Substitutions in a nanobody against a phage head closure protein

The target is the phage head closure protein from Sphingomonas, or possibly one domain of it: MKRGKGLSSRLNNEIEIVRKVETDTGTGGSTESWQVLAKVPAEVICLSGREVLTEKVLQGIRVYRITIRHRTDVSEECQVRYGDEDLNIRAALDPKGQREETVILADTDGALPTR

The starting nanobody, numbered sequentially along its chain, is: QVQLVESGGGLVQAGDSLRLSCAASGRTSNILAMAWFRQAPGKEREFVAAIFMFINRTYYADSVRGRFTISKDNAKNTVNLRMNSLKSEDTAIYYCAADDVTGSPDTYDENDYDYWGQGTQVTVSS

All structures and binding effects here are computed, and only experiments could confirm them.

Step 1. Problem: What does D109Y, in the binder's CDR3 loop, do to the starting design? Solution: Predicted binding is reduced, so the starting design remains the incumbent, the best so far. Asp109 has no stable contact with the target, and the variant cannot be placed reliably, so the contacts leave the loss unexplained.

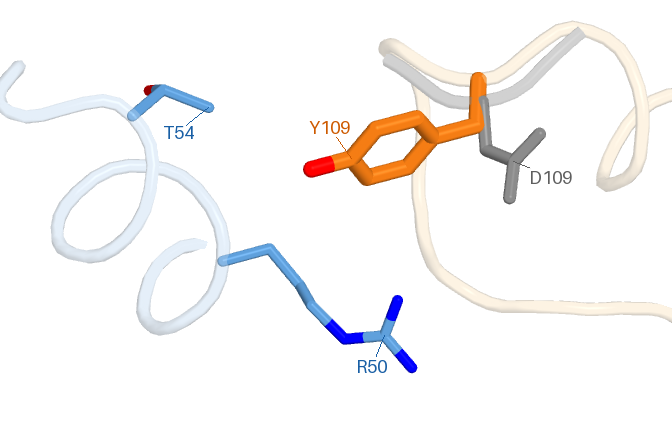
D109Y is shown with the old side chain in gray, the new one in orange, and target Arg50 and Thr54 in blue. Here and below, any dashes link polar atoms that lie close in one sampled model; the discussion ignores those that don't recur across predictions.

Step 2. Problem: How does the binder fare with F54L and Y59F, both in CDR2? Solution: It is a poorer predicted binder, and neither substitution is kept. In the incumbent, Phe54 rests against target Ala91 and Leu105, and Tyr59 against target Glu51. The variant's binding geometry is uncertain. Losing either the ring at 54 or the hydroxyl at 59 could be responsible.

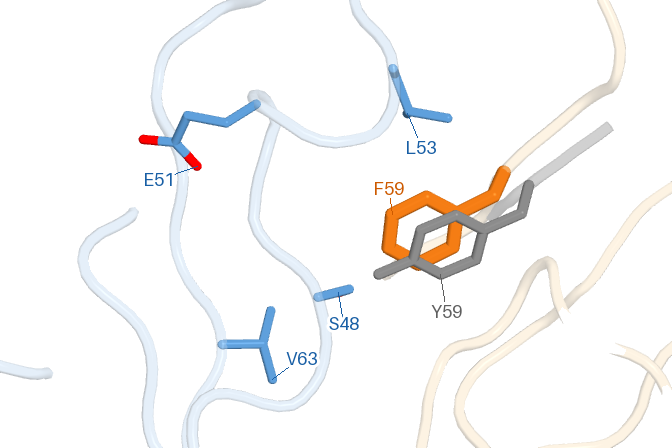
Y59F is shown with target Ser48, Glu51, Leu53 and Val63.

Step 3. Problem: What follows from L32V in CDR1 together with Y108R in CDR3? Solution: The pair reduces predicted binding and is dropped. Binder Leu32 normally lies against target Leu47 and Leu105, and binder Tyr108 against target Arg50. Valine may be too short to reach the leucines, or the new arginine may repel Arg50, but there is no dependable model of the variant complex to check.

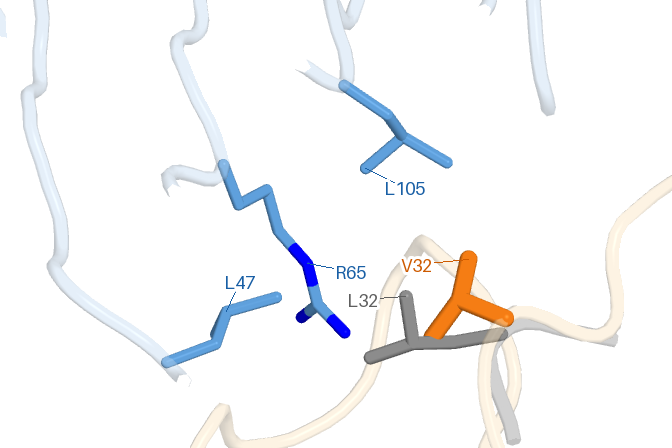
L32V appears with target Leu47, Arg65 and Leu105.

Step 4. Problem: What happens with F54Y in CDR2 and Y108E in CDR3? Solution: Predicted binding is improved, and this variant becomes the incumbent. Tyr54 keeps the old ring's contacts with target Ala91 and Leu105 and adds Leu93. Glu108 gives up the tyrosine's contact with target Arg50 and finds no lasting partner. Elsewhere, binder Leu32 loses target Leu47, and binder Phe52 loses target Val63. Fuller coverage of the target's nonpolar strand residues may help, as may a negative charge in the vicinity of Arg50, but the two effects cannot be separated.

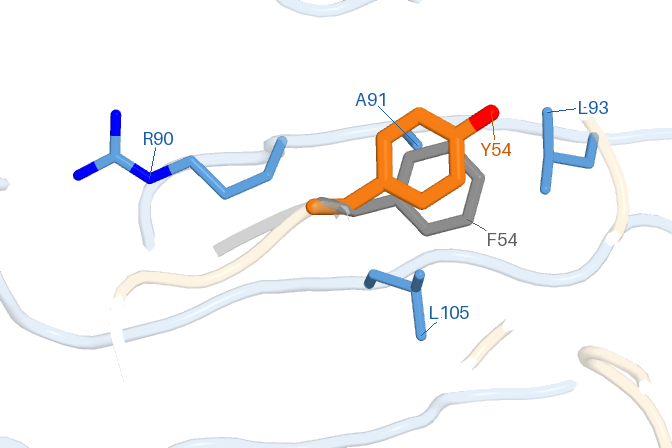
F54Y is shown with target Arg90, Ala91, Leu93 and Leu105.

Step 5. Problem: How do F52M in CDR2 and G103Y in CDR3 affect the new incumbent? Solution: Predicted binding is greatly reduced, and both are discarded. Beforehand, binder Phe52 touches target Leu47, and the backbone of binder Gly103 forms a hydrogen bond with target Arg65. The variant has no trustworthy placement. A bulky ring may not fit where glycine brings the backbone close to the target, though the methionine could also contribute.

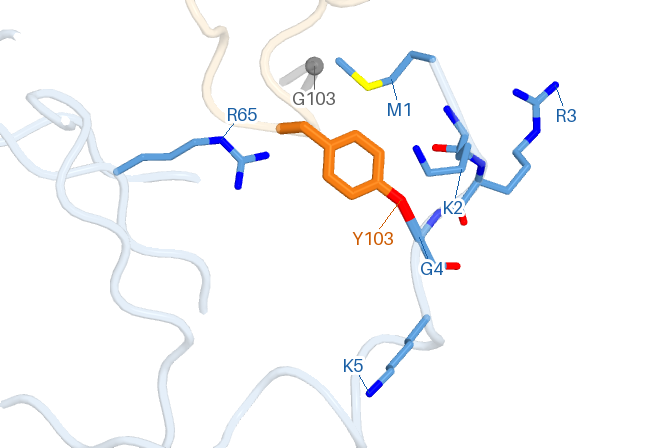
G103Y is drawn with target Met1, Lys2, Arg3, Gly4, Lys5 and Arg65.

Step 6. Problem: What is the effect of N30D alone, in CDR1? Solution: The result is a better predicted binder, so Asp30 is carried forward. Like asparagine, it sits against target Pro95, but its hydrogen bond moves from the backbone of Pro95 to that of Lys96. Binder Arg27 also gains packing against Lys96. Aspartate is a good hydrogen bond acceptor, and its negative charge plausibly suits this lysine-bearing target loop.

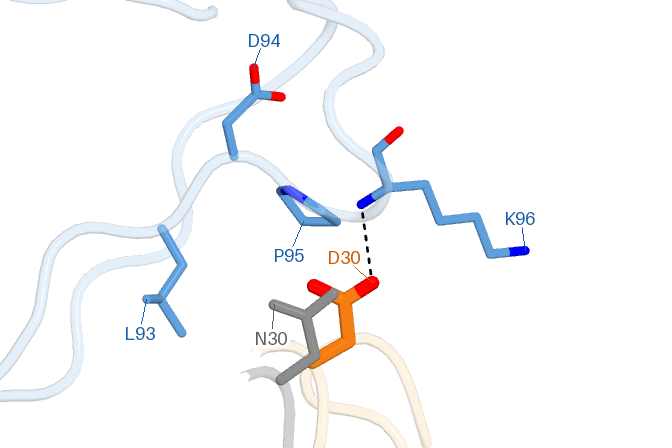
N30D is shown with target Leu93, Asp94, Pro95 and Lys96.

Step 7. Problem: What comes of the neighboring CDR2 substitutions Y54Q and I55Y? Solution: They give a far poorer predicted binder, and the incumbent stays. Its Tyr54 covers target Ala91, Leu93 and Leu105, while its Ile55 meets target Val63 and Arg90. The new contacts cannot be assigned with confidence. Polar glutamine may suit the nonpolar patch badly, and tyrosine may be too large for position 55.

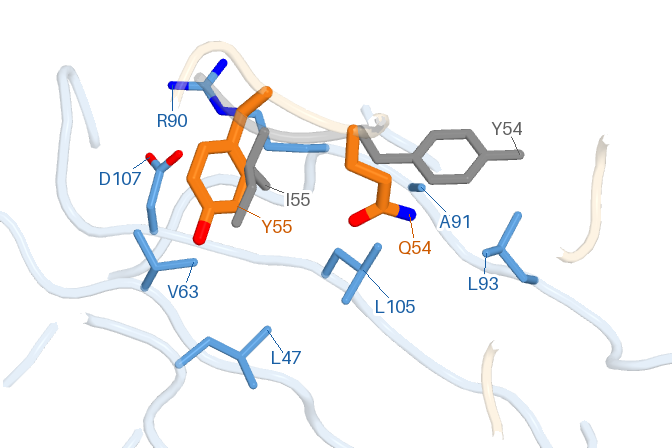
Y54Q and I55Y are shown with the variant laid onto the earlier design's pose, alongside target Leu47, Val63, Arg90, Ala91, Leu93, Leu105 and Asp107.

Step 8. Problem: How does the design respond to R57K in CDR2 with D100S in CDR3? Solution: Predicted binding is sharply reduced, so the pair is left behind. Binder Arg57 makes a salt bridge to target Glu51, donates a hydrogen bond to the Ile61 backbone and leans on Val63, whereas binder Asp100 only grazes target Lys96. No reliable arrangement emerges for the variant. Lysine keeps the charge but may not reproduce the bonding of arginine's broad guanidinium group; an effect of Ser100 remains possible.

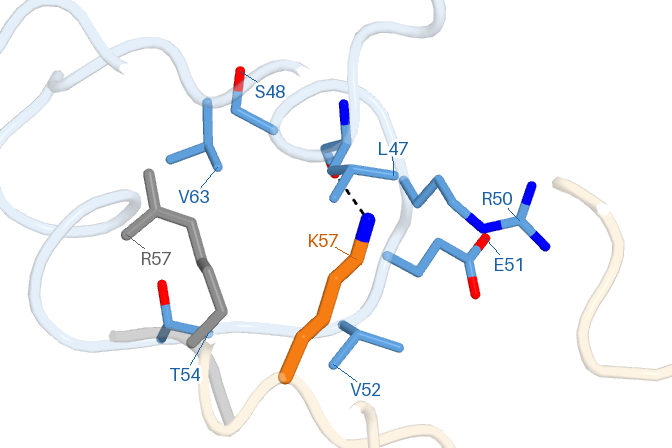
R57K appears with target Leu47, Ser48, Arg50, Glu51, Val52, Thr54 and Val63.

Step 9. Problem: What does D99L do in CDR3? Solution: It improves predicted binding and joins the incumbent. Neither Asp99 nor Leu99 touches the target consistently, so the contacts do not explain the gain. Replacing a charge with a nonpolar side chain might act indirectly, through the shape of the loop.

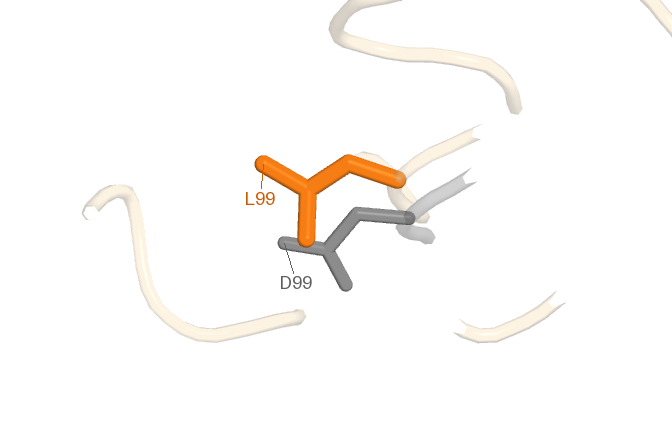
D99L is shown with no target residue close enough to draw.

Step 10. Problem: What happens when I55V shortens a CDR2 side chain? Solution: Predicted binding is essentially unchanged, and Ile55 is retained. Valine meets the same target residues, Val63 and Arg90, suggesting that either branched nonpolar side chain can serve here.

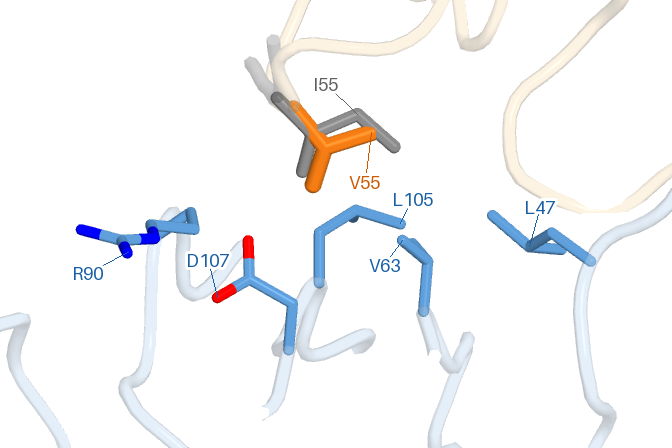
I55V is shown with target Leu47, Val63, Arg90, Leu105 and Asp107.

Step 11. Problem: How does S29V, in CDR1, compare with the incumbent? Solution: It leaves predicted binding about the same and is not adopted. Serine and valine each just brush target Leu93, probably too lightly for the added nonpolar surface to matter.

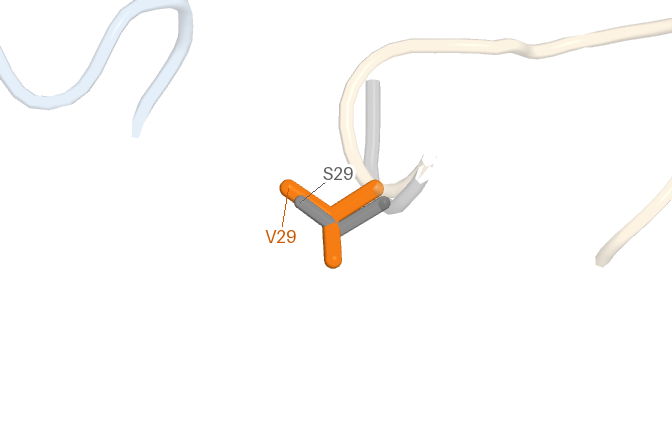
S29V appears with no target residue near enough to include.

Step 12. Problem: What results from Y54M alone, in CDR2? Solution: The variant is a much poorer predicted binder, so Tyr54 stays. Methionine reaches the same target residues, Ala91, Leu93 and Leu105. Elsewhere, binder Pro105 gains contact with target Ile45, while binder Arg57 loses its hydrogen bond to the target's Ile61 backbone. A flat, rigid ring may fit this patch and support the rest of CDR2 better than a flexible chain, even one with the same neighbors.

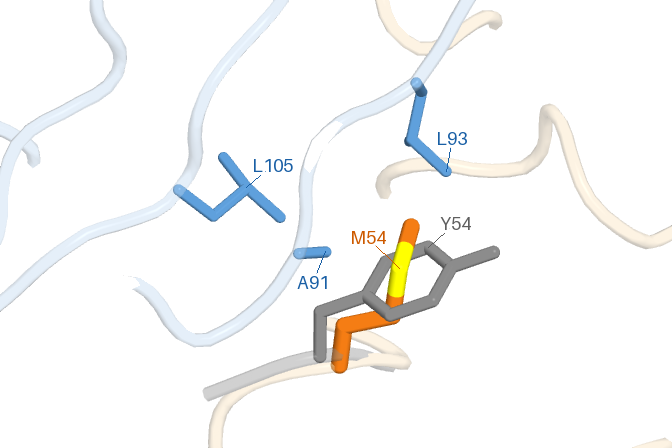
Y54M is drawn with target Ala91, Leu93 and Leu105.

Step 13. Problem: What is the effect of R27W in CDR1? Solution: Predicted binding is roughly unchanged, and the incumbent keeps Arg27. Tryptophan still lies against target Lys96 but lacks arginine's hydrogen bond to that residue's backbone. The bond may matter little, or the large ring may compensate for it.

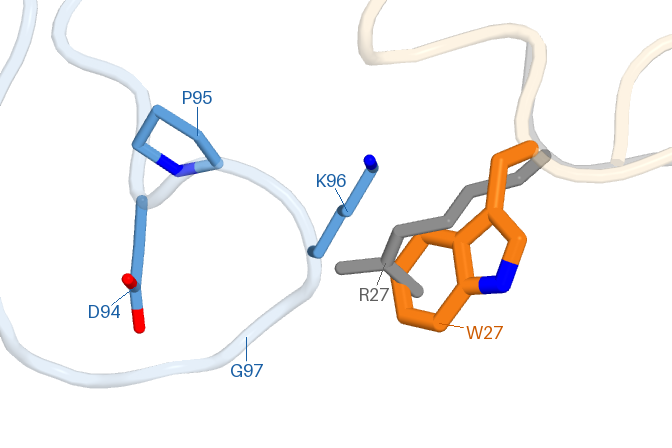
R27W is shown with target Asp94, Pro95, Lys96 and Gly97.

Step 14. Problem: How does the binder fare with F52L in CDR2 and T107P in CDR3? Solution: Predicted binding is improved, and both substitutions are carried forward. Where Phe52 rests on target Leu47, Leu52 only skims Leu47 and Val63. Position 107 has no persistent target contact before or after. Binder Leu32 regains target Leu47, and binder Ile55 adds target Leu105 and Ala106, although binder Tyr59 loses target Gly49. The smaller leucine may let its neighbors settle closer, or proline may stiffen CDR3; neither is tested alone.

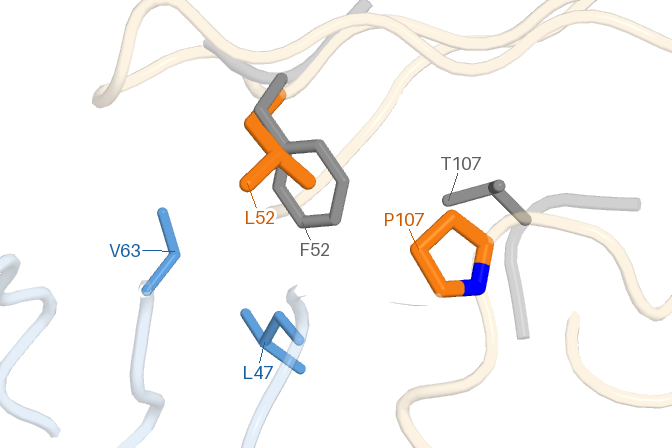
F52L and T107P are shown with target Leu47 and Val63.

Step 15. Problem: What follows from L32E in CDR1 with G103S in CDR3? Solution: Predicted binding is greatly reduced, and the incumbent stands. Its Leu32 contacts target Leu47 and Leu105, and its Gly103 backbone bonds to target Arg65. The variant cannot be positioned with confidence. Burying a charge among leucines would probably be costly, and serine might disturb the backbone at 103.

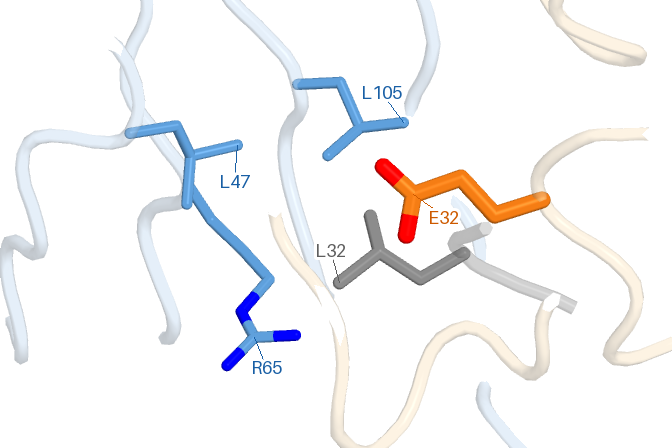
L32E appears with target Leu47, Arg65 and Leu105.

The best design overall comes from step 14 and carries N30D, F52L, F54Y, D99L, T107P and Y108E. It is a far better predicted binder than the starting nanobody, and its interface is modelled with confidence.

Its sequence is: QVQLVESGGGLVQAGDSLRLSCAASGRTSDILAMAWFRQAPGKEREFVAAILMYINRTYYADSVRGRFTISKDNAKNTVNLRMNSLKSEDTAIYYCAALDVTGSPDPEDENDYDYWGQGTQVTVSS

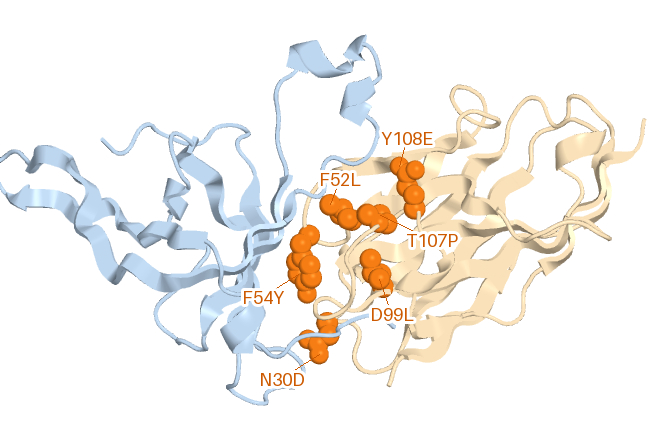
The whole final complex is shown with the target in pale blue, the binder in pale orange and the side chains that differ from the start as orange spheres.

The predictions favor a binder that covers the target's nonpolar residues with well-fitted side chains. The clearest preference is for an aromatic ring at binder position 54, with tyrosine over target Ala91, Leu93 and Leu105. Isoleucine or valine at 55 suits target Val63 and Arg90, while leucine at 32 spans target Leu47 and Leu105. In CDR3, Val101, Thr102 and Pro105 extend the packing from target Pro95 to Ile45, though they are never varied.

The favored polar contacts come from binder Asp30 to the target's Lys96 backbone, from binder Arg57 and Tyr59 to the backbones of target Ile61 and Leu47, and from the binder's Val101 and Gly103 backbone to target Arg65. Binder Leu99 is also favored despite having no stable contact, while Leu52, Pro107 and Glu108 are supported only as members of pairs.

In the binder, the predictions argue directly against methionine at 54 and tyrosine at 109. Less certainly, because the evidence comes from paired substitutions, they favor avoiding other nonaromatic residues at 54, a shorter or charged residue at 32, a bulky ring at 55, lysine at 57, arginine at 108 and the replacement of Gly103.